A two-helix minibinder on the terminase small subunit

The surface covered by the binder was a long, mostly hydrophobic stretch of helices in the C-terminal half of the terminase small subunit, with a short loop at one end and charged side chains along its edges. Mutations were made in pairs on the baseline, meaning the best design so far. All structures and binding effects described here came from computation, not from experiment.

Target sequence: MEVNKKQLADIFGASIRTIQNWQEQGMPVLRGGGKGNEVLYDSAAVIKWYAERDAEIENEKLRREVEELRQASEADLQPGTIEYERHRLTRAQADAQELKNARDSAEVVETAFCTFVLSRIAGEIASILDGLPLSVQRRFPELENRHVDFLKRDIIKAMNKAAALDELIPGLLSEYIEQSG

Starting binder sequence: MSEEEESKRKAYEELRREFTRKAAKIEKKARRFSPKLAKKVKENFFDPAFEAIDELYEIAKKQ

Folding the sequences together gives this model.
């Protein structure tokens, strides 16, 4: 979907300054700003870039940590010590992350997209629903607190149904790209 | 009595209108990403809230 910088910031829940920083870090631009022109972005491409970059940064940190532990502890690697088990755990953790990234990069992008969209929407839903009991009490002061408490309880049940939105994750990115396309 | 009932009905209509407006804005944002997401948001969150508003209005009318 073609979006301007403000719309992109809304999708990520980030500041305009953050989006500008990301652009300097290599975030893809659909149409660059020329003289008098607004910069436009493809929101799907940006979400993919963000997810792949975030996963790569995490993986690189783990690789560095394993290499540092390996060099520091290779001279004293003795089975049955805490140092040996920590080194082995850290290495296994880094290897698992590399395998996961190589195997599931498409799933990482789709999950990150769905997470940002759902988190953004859920926050707005929560804001409206949290305000509803007060609005009801203000307009119907004759209601007893117990009646309003039923509403609060139903709101909590609705918010706990956030898992129902998880059913859409497998296809959400594909649908978004098709609408944009 | 009739005046009181009219006042409660107006309050209900204002509440219903305000919540409908707020819900519609969120549904529109959700639809930009997926019509299925917008439908789930409506069904799981807003439809139950409207039912609760309507039930509380019926209770308020009896008081």
């Amino acid at each position: 979907m073609e979006v301007n910088k403000k719309q992109l910031a809304d999708i990520f829940g980030a500041s305009i300054r953050t989006i500008q920083n990301w652009q300097e870090q290599g975030m893809p631009v659909l149409r660059g700003g020329g003289k008098g022109n607004e910069v436009l972005y493809d929101s799907a491409a940006v979400i993919k870039w963000y997810a792949e970059r975030d996963a790569e940064i995490e993986n690189e940190k783990l690789r560095r940590e394993v290499e540092e532990l390996r060099q520091a502890s290779e001279a004293d690697l003795q089975p049955g010590t805490i140092e040996y088990e920590r080194h082995r755990l850290t290495r296994a953790q880094a290897d698992a992350q590399e395998l996961k990234n190589a195997r599931d990069s498409a799933e990482v992008v789709e999950t990150a997209f769905c997470t940002f969209v759902l988190s953004r929407i859920a926050g707005e839903i929560a804001s409206i629903l949290d305000g509803l009991p007060l609005s009801v009490q203000r307009r119907f002061p004759e209601l007893e607190n117990r009646h309003v408490d039923f509403l609060k309880r139903d709101i909590i049940k609705a918010m706990n149904k956030a898992a129902a939105l998880d059913e859409l994750i497998p296809g959400l990115l594909s649908e978004y790209i098709e609408q944009s396309g | 009595m009739s005046e009181e009932e009219e006042s409660k009905r107006k309050a209900y209509e204002e509440l219903r209108r305000e919540f409908t407006r707020k819900a519609a804005k969120i549904e529109k944002k959700a639809r930009r990403f997926s019509p299925k997401l917008a439908k789930k948001v409506k069904e799981n969150f807003f439809d139950p809230a409207f039912e609760a508003i309507d039930e509380l209005y019926e209770i308020a009318k009896k008081q």

On the binder's first helix, Leu15, Phe19 and Ile26 lay along a target strip that included Ile125, Ile128, Leu132 and Val136, while Phe33 reached target Phe113, Val117 and Tyr176. The second helix ran from target Leu168 to the loop holding Phe140, Glu142 and Leu143. Binder Lys8, Glu18, Lys29 and Lys36 formed salt bridges with target Glu142, Arg139, Glu124 and Glu175, respectively. All mutations below belong to the binder.

Step 1, p.Lys36Arg + p.Ala52Leu, left predicted binding about unchanged. Early in the second helix, Arg36 kept the lysine's contact with target Leu168 and salt bridge to Glu175, and added a hydrogen bond to the Pro170 backbone. Farther along, Leu52 packed against target Leu151 and Asp154, which alanine had only grazed. The added contacts brought no net advantage, and the starting design remained the baseline.

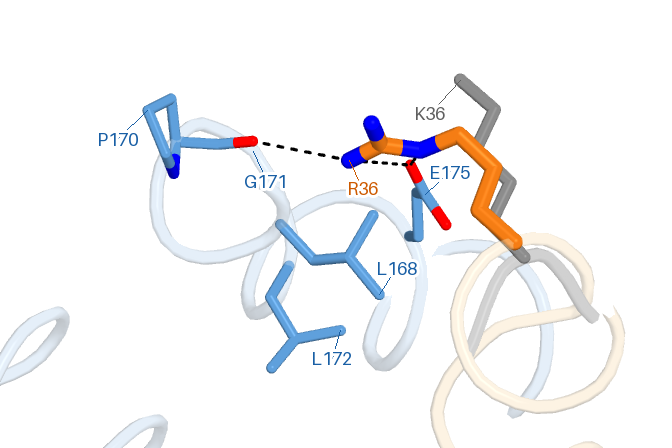
Binder p.Lys36Arg near target Leu168, Pro170 and Glu175, with the old side chain gray, the new one orange and target residues blue. The close-ups each come from a single predicted structure, whose polar contacts are dashed; the text goes by what most predictions agree on, which may be fewer bonds.

In step 2, p.Lys40Tyr + p.Tyr57Trp ranked lower. Tyr40 added target Leu165 to the lysine's contact with Leu168, and Trp57 met target Phe140 as tyrosine had. However, binder Lys36 and Leu37 lost Leu168, and Ala11 lost Phe140, although other contacts formed. The larger rings may have displaced their neighbors more than they added useful packing.

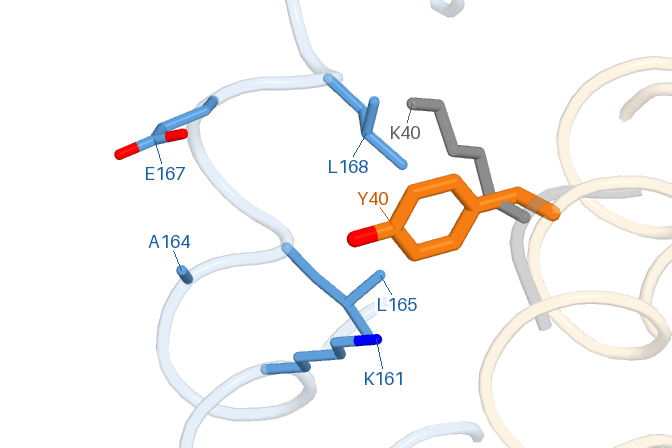
Binder p.Lys40Tyr beside target Leu165 and Leu168.

Step 3 introduced p.Phe19Leu + p.Ile59Val, and the design ranked about level with the baseline. Phe19 had covered target Ile128, Leu129 and Leu132, whereas leucine only brushed Ile128. Near the binder's C-terminus, Val59 retained the contacts with target Leu143 and His147. The thinner packing had surprisingly little effect, but the pair was not kept.

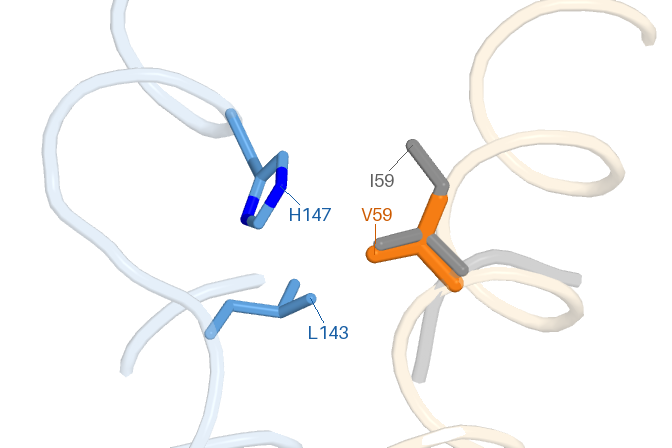
Binder p.Ile59Val next to target Leu143 and His147.

The calculation disfavored step 4, p.Glu14Thr + p.Ala49Pro. Position 14 stayed at the fringe of target Arg139. Pro49 packed against target Leu129 and Ile155, where alanine had made little contact, but the binder lost contacts with Leu168 and Leu143 elsewhere. Proline lacks a backbone amide hydrogen and may have distorted the second helix, though the threonine could also have contributed.

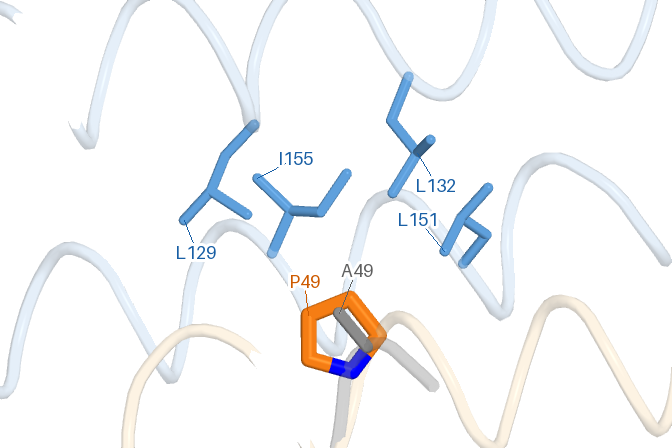
Binder p.Ala49Pro among target Leu129, Leu132, Leu151 and Ile155.

With p.Glu18Arg + p.Ala52Val, step 5 was far less likely to bind, by the model. No reliable bound arrangement emerged, so only the old contacts offered clues. Glu18 had paired with target Arg139, and arginine would put two positive charges together. Valine, branched at its beta carbon, is also a poorer helix former than the alanine it replaced near target Leu151.

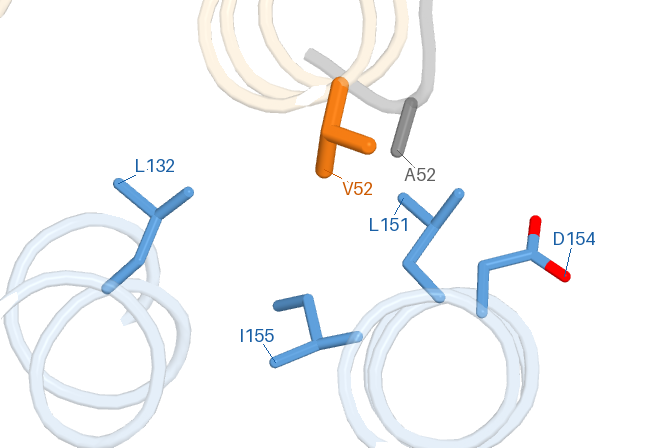
Binder p.Ala52Val with target Leu151, Asp154 and Ile155.

Step 6, p.Phe46Gln + p.Ala60Gln, was predicted to destabilize the complex severely, and the binder could not be placed with confidence. Phe46 had rested on target Ile125, and Ala60 had sat against the loop residues Phe140, Glu142 and Leu143. Glutamine plausibly removed hydrophobic packing at the first site, crowded the second, or did both.

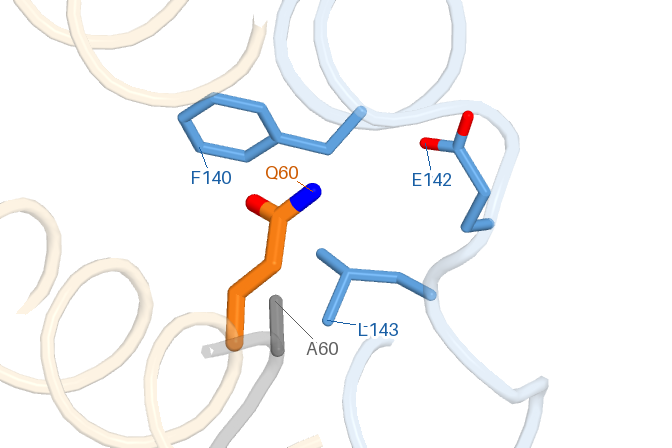
Binder p.Ala60Gln at target Phe140, Glu142 and Leu143.

Predicted binding was sharply reduced in step 7, p.Val41Met + p.Ala52Val, which gave no dependable model of the complex. Val41 had contacted target Ile125, and the longer methionine may not have fitted there. Yet Val52 had also been present in step 5, so the loss could not be assigned to methionine.

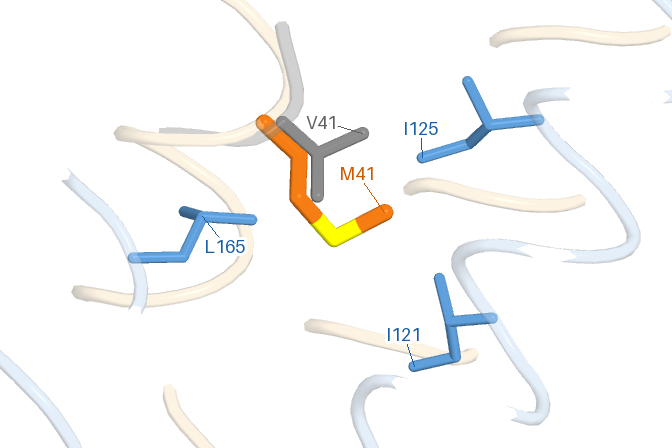
Binder p.Val41Met near target Ile121, Ile125 and Leu165.

In step 8, p.Phe19Ile + p.Phe33Val ranked far lower, with the binder's position unresolved. Two aromatic rings had gone from the first helix, one over target Ile128, Leu129 and Leu132, the other against Phe113, Val117 and Tyr176. Leucine had been tolerated at position 19 in step 3, which pointed toward the lost ring at 33 or the poorer fit of beta-branched replacements.

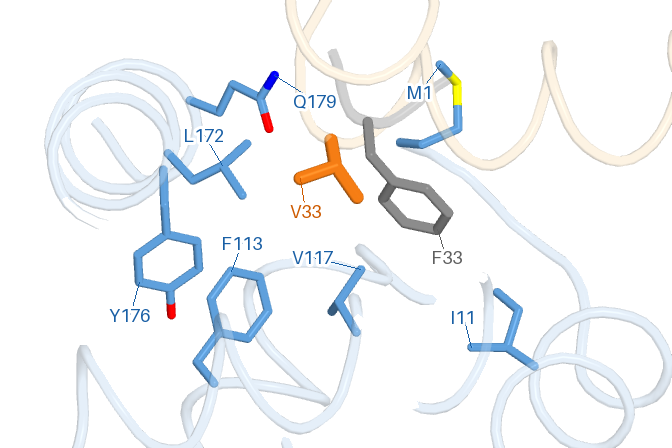
Binder p.Phe33Val with target Phe113, Val117, Leu172 and Tyr176.

Step 9, p.Ala30Phe + p.Leu56Met, was strongly disfavored by the calculation and yielded no trustworthy placement. Ala30, late in the first helix, had lain just within reach of target Ile121, where a phenyl ring may have lacked room. Leu56 had packed against target Leu143, His147 and Leu151. Methionine preserved its hydrophobic character and seemed the milder change, although this pair could not separate the two.

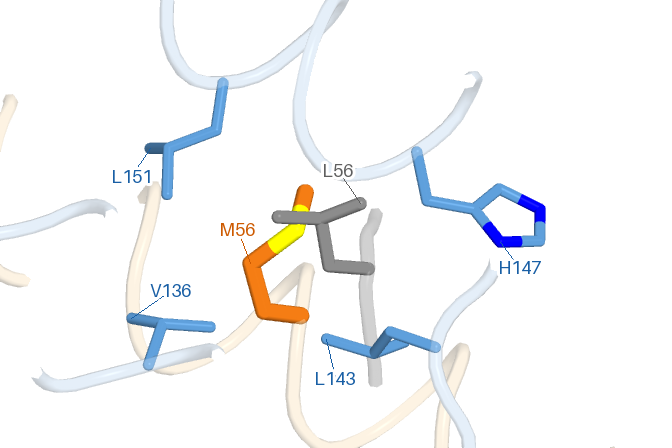
Binder p.Leu56Met among target Val136, Leu143, His147 and Leu151.

For step 10, p.Ala52Val + p.Ala60Ile, predicted binding was greatly reduced. Val52 now packed against target Leu151 and Asp154, and Ile60 met the same loop residues as alanine. Meanwhile, binder Tyr57 lost target Phe140 and Ile59 lost Leu143, suggesting that extra bulk had pushed the helix end off the loop. Every design with Val52 had fared badly, though always with another mutation present.

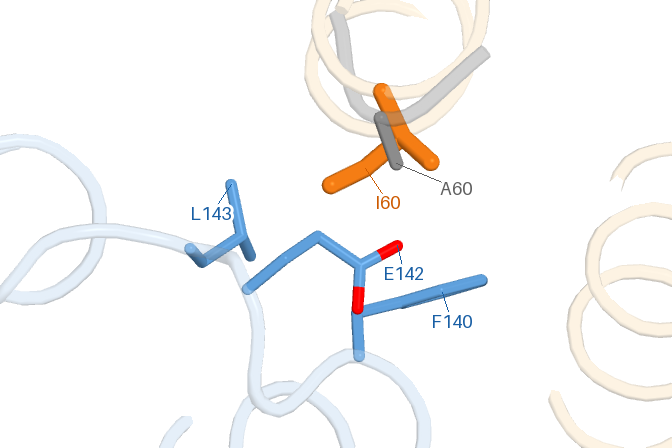
Binder p.Ala60Ile against target Phe140, Glu142 and Leu143.

Step 11 combined p.Glu14Arg + p.Leu37Asn and was much less likely to bind, by the model. Its bound structure was uncertain. Leu37 had packed on target Leu168 in hydrophobic surroundings, which would offer asparagine few hydrogen-bond partners. Glu14 had only skirted target Arg139, but reversing its charge could have added repulsion.

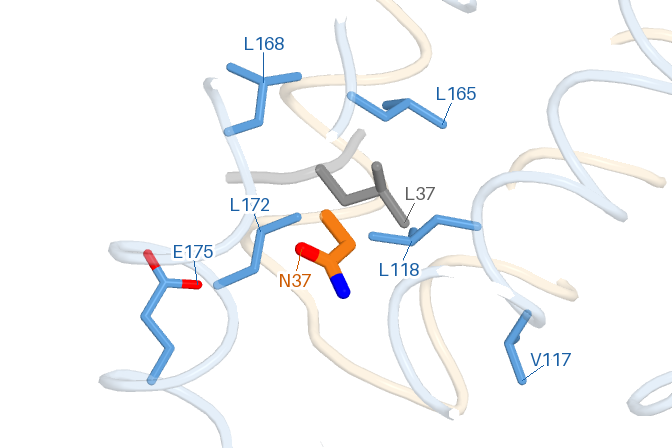
Binder p.Leu37Asn near target Leu118, Leu165, Leu168 and Leu172.

The pair in step 12, p.Asn44Ile + p.Leu56His, ranked far lower and produced no convincing complex. Asn44 had made only glancing contact with target Ala158, Lys161 and Ala164. Leu56 had been more closely engaged, and a rigid, polar histidine probably suited target Leu143 and Leu151 less well. A cost from Ile44 could not be excluded.

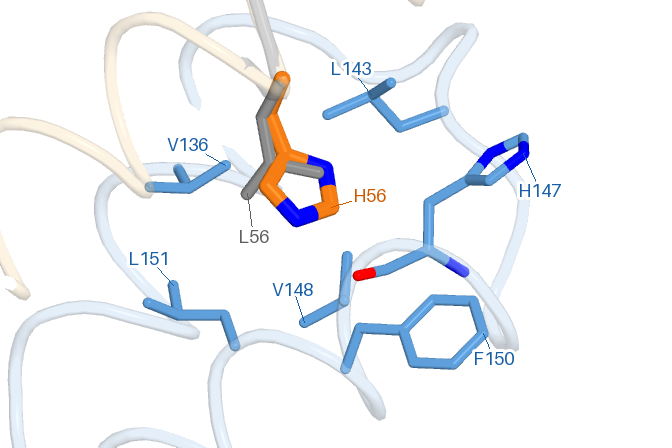
Binder p.Leu56His, laid onto the earlier design's pose, near target Val136, Leu143, His147 and Leu151.

Predicted binding was essentially unchanged by step 13, p.Ala23Leu + p.Asn44Leu. Both positions had been marginal contacts, and now Leu23 packed against target Ile128 and Leu44 against Ala164 and Leu165. Binder Phe19, however, traded target Leu129 for Ser135, and Lys36 lost Leu168. The gains and losses may have cancelled, and the baseline stayed as it was.

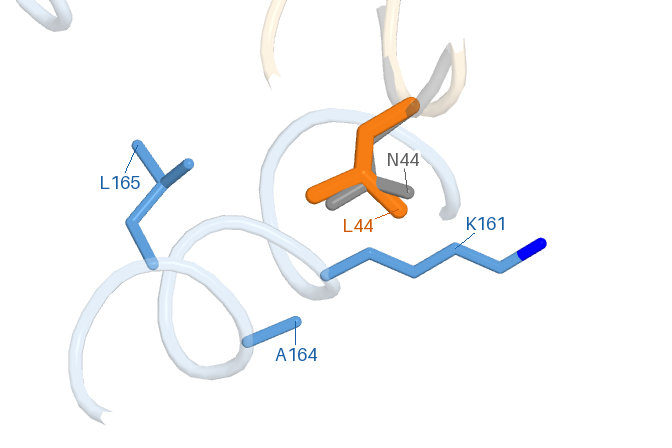
Binder p.Asn44Leu beside target Lys161, Ala164 and Leu165.

Step 14, p.Lys40Ile + p.Leu56Met, ranked alongside the baseline and was not kept. Ile40 touched target Leu168 as lysine had, while binder Lys36 and Leu37 lost that contact. Met56 retained the leucine's partners and also reached target Val136. Methionine could therefore be accommodated, making Phe30 the likelier cause of the drop in step 9.

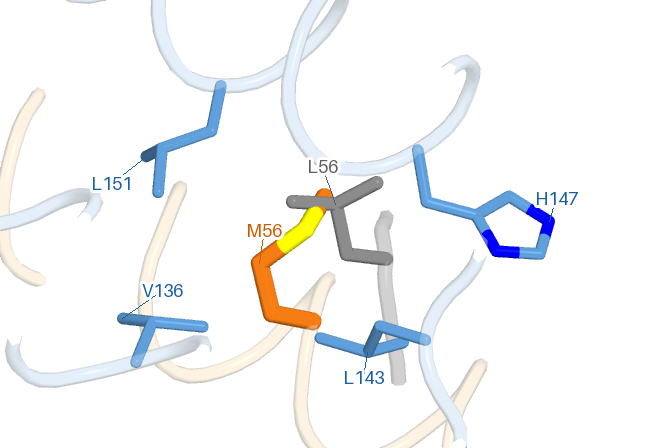
Binder p.Leu56Met with target Val136, Leu143, His147 and Leu151.

In step 15, p.Lys8Trp + p.Ile26Asn was predicted to destabilize the complex greatly, leaving no well-defined binding mode. Tryptophan could not replace the salt bridge from Lys8 to target Glu142. Asparagine put a polar group where Ile26 had covered target Glu124, Ile125 and Ile128. Either loss could have accounted for the result.

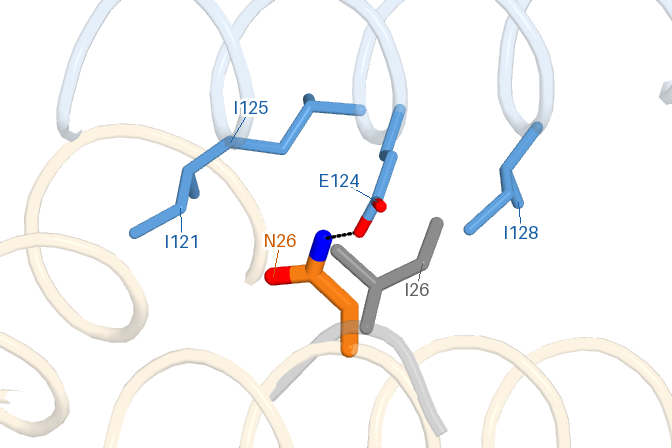
Binder p.Ile26Asn facing target Ile121, Glu124, Ile125 and Ile128.

The calculation neither favored nor disfavored step 16, p.Glu14Asp + p.Phe33Tyr. Asp14 formed a salt bridge with target Arg139, which glutamate had hardly reached. Tyr33 preserved the ring's packing against target Phe113, Val117 and Tyr176, while binder Leu37 lost Leu168. These conservative changes appeared tolerable, but the starting design was still the baseline.

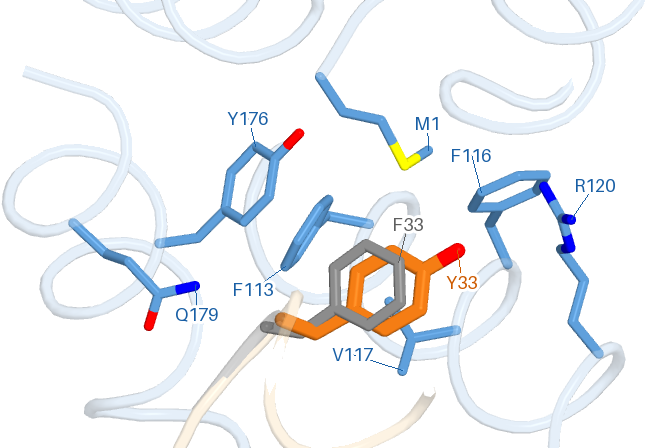
Binder p.Phe33Tyr with target Met1, Phe113, Val117 and Tyr176.

Step 17, p.Ser7Arg + p.Leu56Met, improved predicted binding. Ser7, near the start of the first helix, had made no lasting contact with the target. Arg7 formed a salt bridge with target Glu142 and a hydrogen bond to the Arg139 backbone, as its long, positive side chain allowed. Met56 again added target Val136 to its contacts. Since Met56 had brought no net gain in step 14, arginine was the likelier contributor, though it was never tested alone. Both mutations entered the baseline.

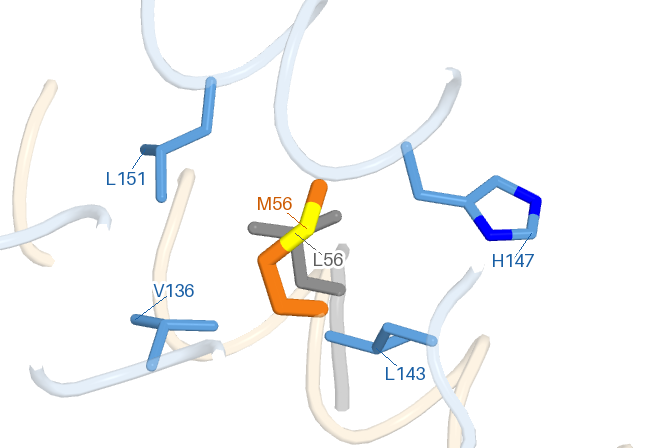
Binder p.Leu56Met alongside target Val136, Leu143, His147 and Leu151.

Step 18, p.Phe45Ile + p.Ala52Leu, ranked higher than that new baseline. Phe45 had contacted target Ile125, Leu129, Ala158, Met159 and Leu165, whereas the smaller Ile45 kept Ile125 and met Lys161 and Ala162. Leu52 packed against target Leu151, Asp154 and Ile155, where alanine had only brushed Leu151. Binder Leu37 moved from target Leu168 to Leu118, and backbone hydrogen bonds to Gln179 were lost. Leu52 had given no net gain in step 1, so trimming one site while filling another may have seated the helix better. Both mutations were kept.

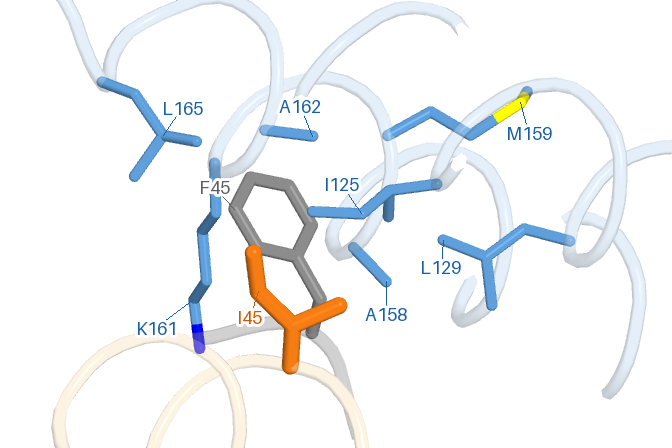
Binder p.Phe45Ile among target Ile125, Leu129, Ala158, Lys161, Ala162 and Leu165.

The best design overall carried p.Ser7Arg + p.Phe45Ile + p.Ala52Leu + p.Leu56Met. It ranked higher than the starting design, and its interface was predicted with confidence.

Final binder sequence: MSEEEERKRKAYEELRREFTRKAAKIEKKARRFSPKLAKKVKENIFDPAFELIDEMYEIAKKQ

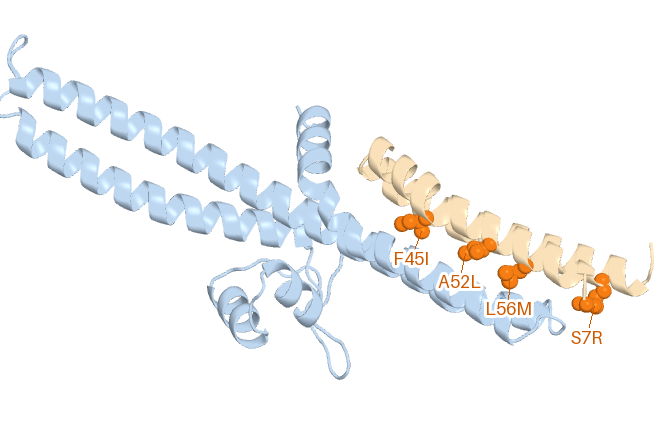
The whole final complex, with the target pale blue, the binder pale orange and side chains that differ from the start as orange spheres.

For this target, the predictions favored a continuous hydrophobic face. Binder positions 15, 19, 26, 41, 45, 46 and 53 covered the target strip from Ile125 to Val136 with nonpolar side chains. An aromatic ring at 33 suited target Phe113, Val117 and Tyr176, and leucine at 37 suited Leu118 and Leu172. Around target Leu151, the favored design had leucine at 52 and methionine at 56, together with isoleucine at 45 and a small alanine at 60 against the Phe140 loop.

At the edges, the predictions favored complementary charges: basic residues at binder positions 7 and 8 for target Glu142, an acid at 18 for Arg139, and lysine at 29 for Glu124. They disfavored designs with polar replacements at 26, 37, 46 or 56, arginine at 14 or 18, added bulk at 30 or 60, methionine at 41, proline at 49, or valine at 33 or 52. Because mutations came in pairs, each of these cautions remained an inference, and added contacts alone often left predicted binding no better.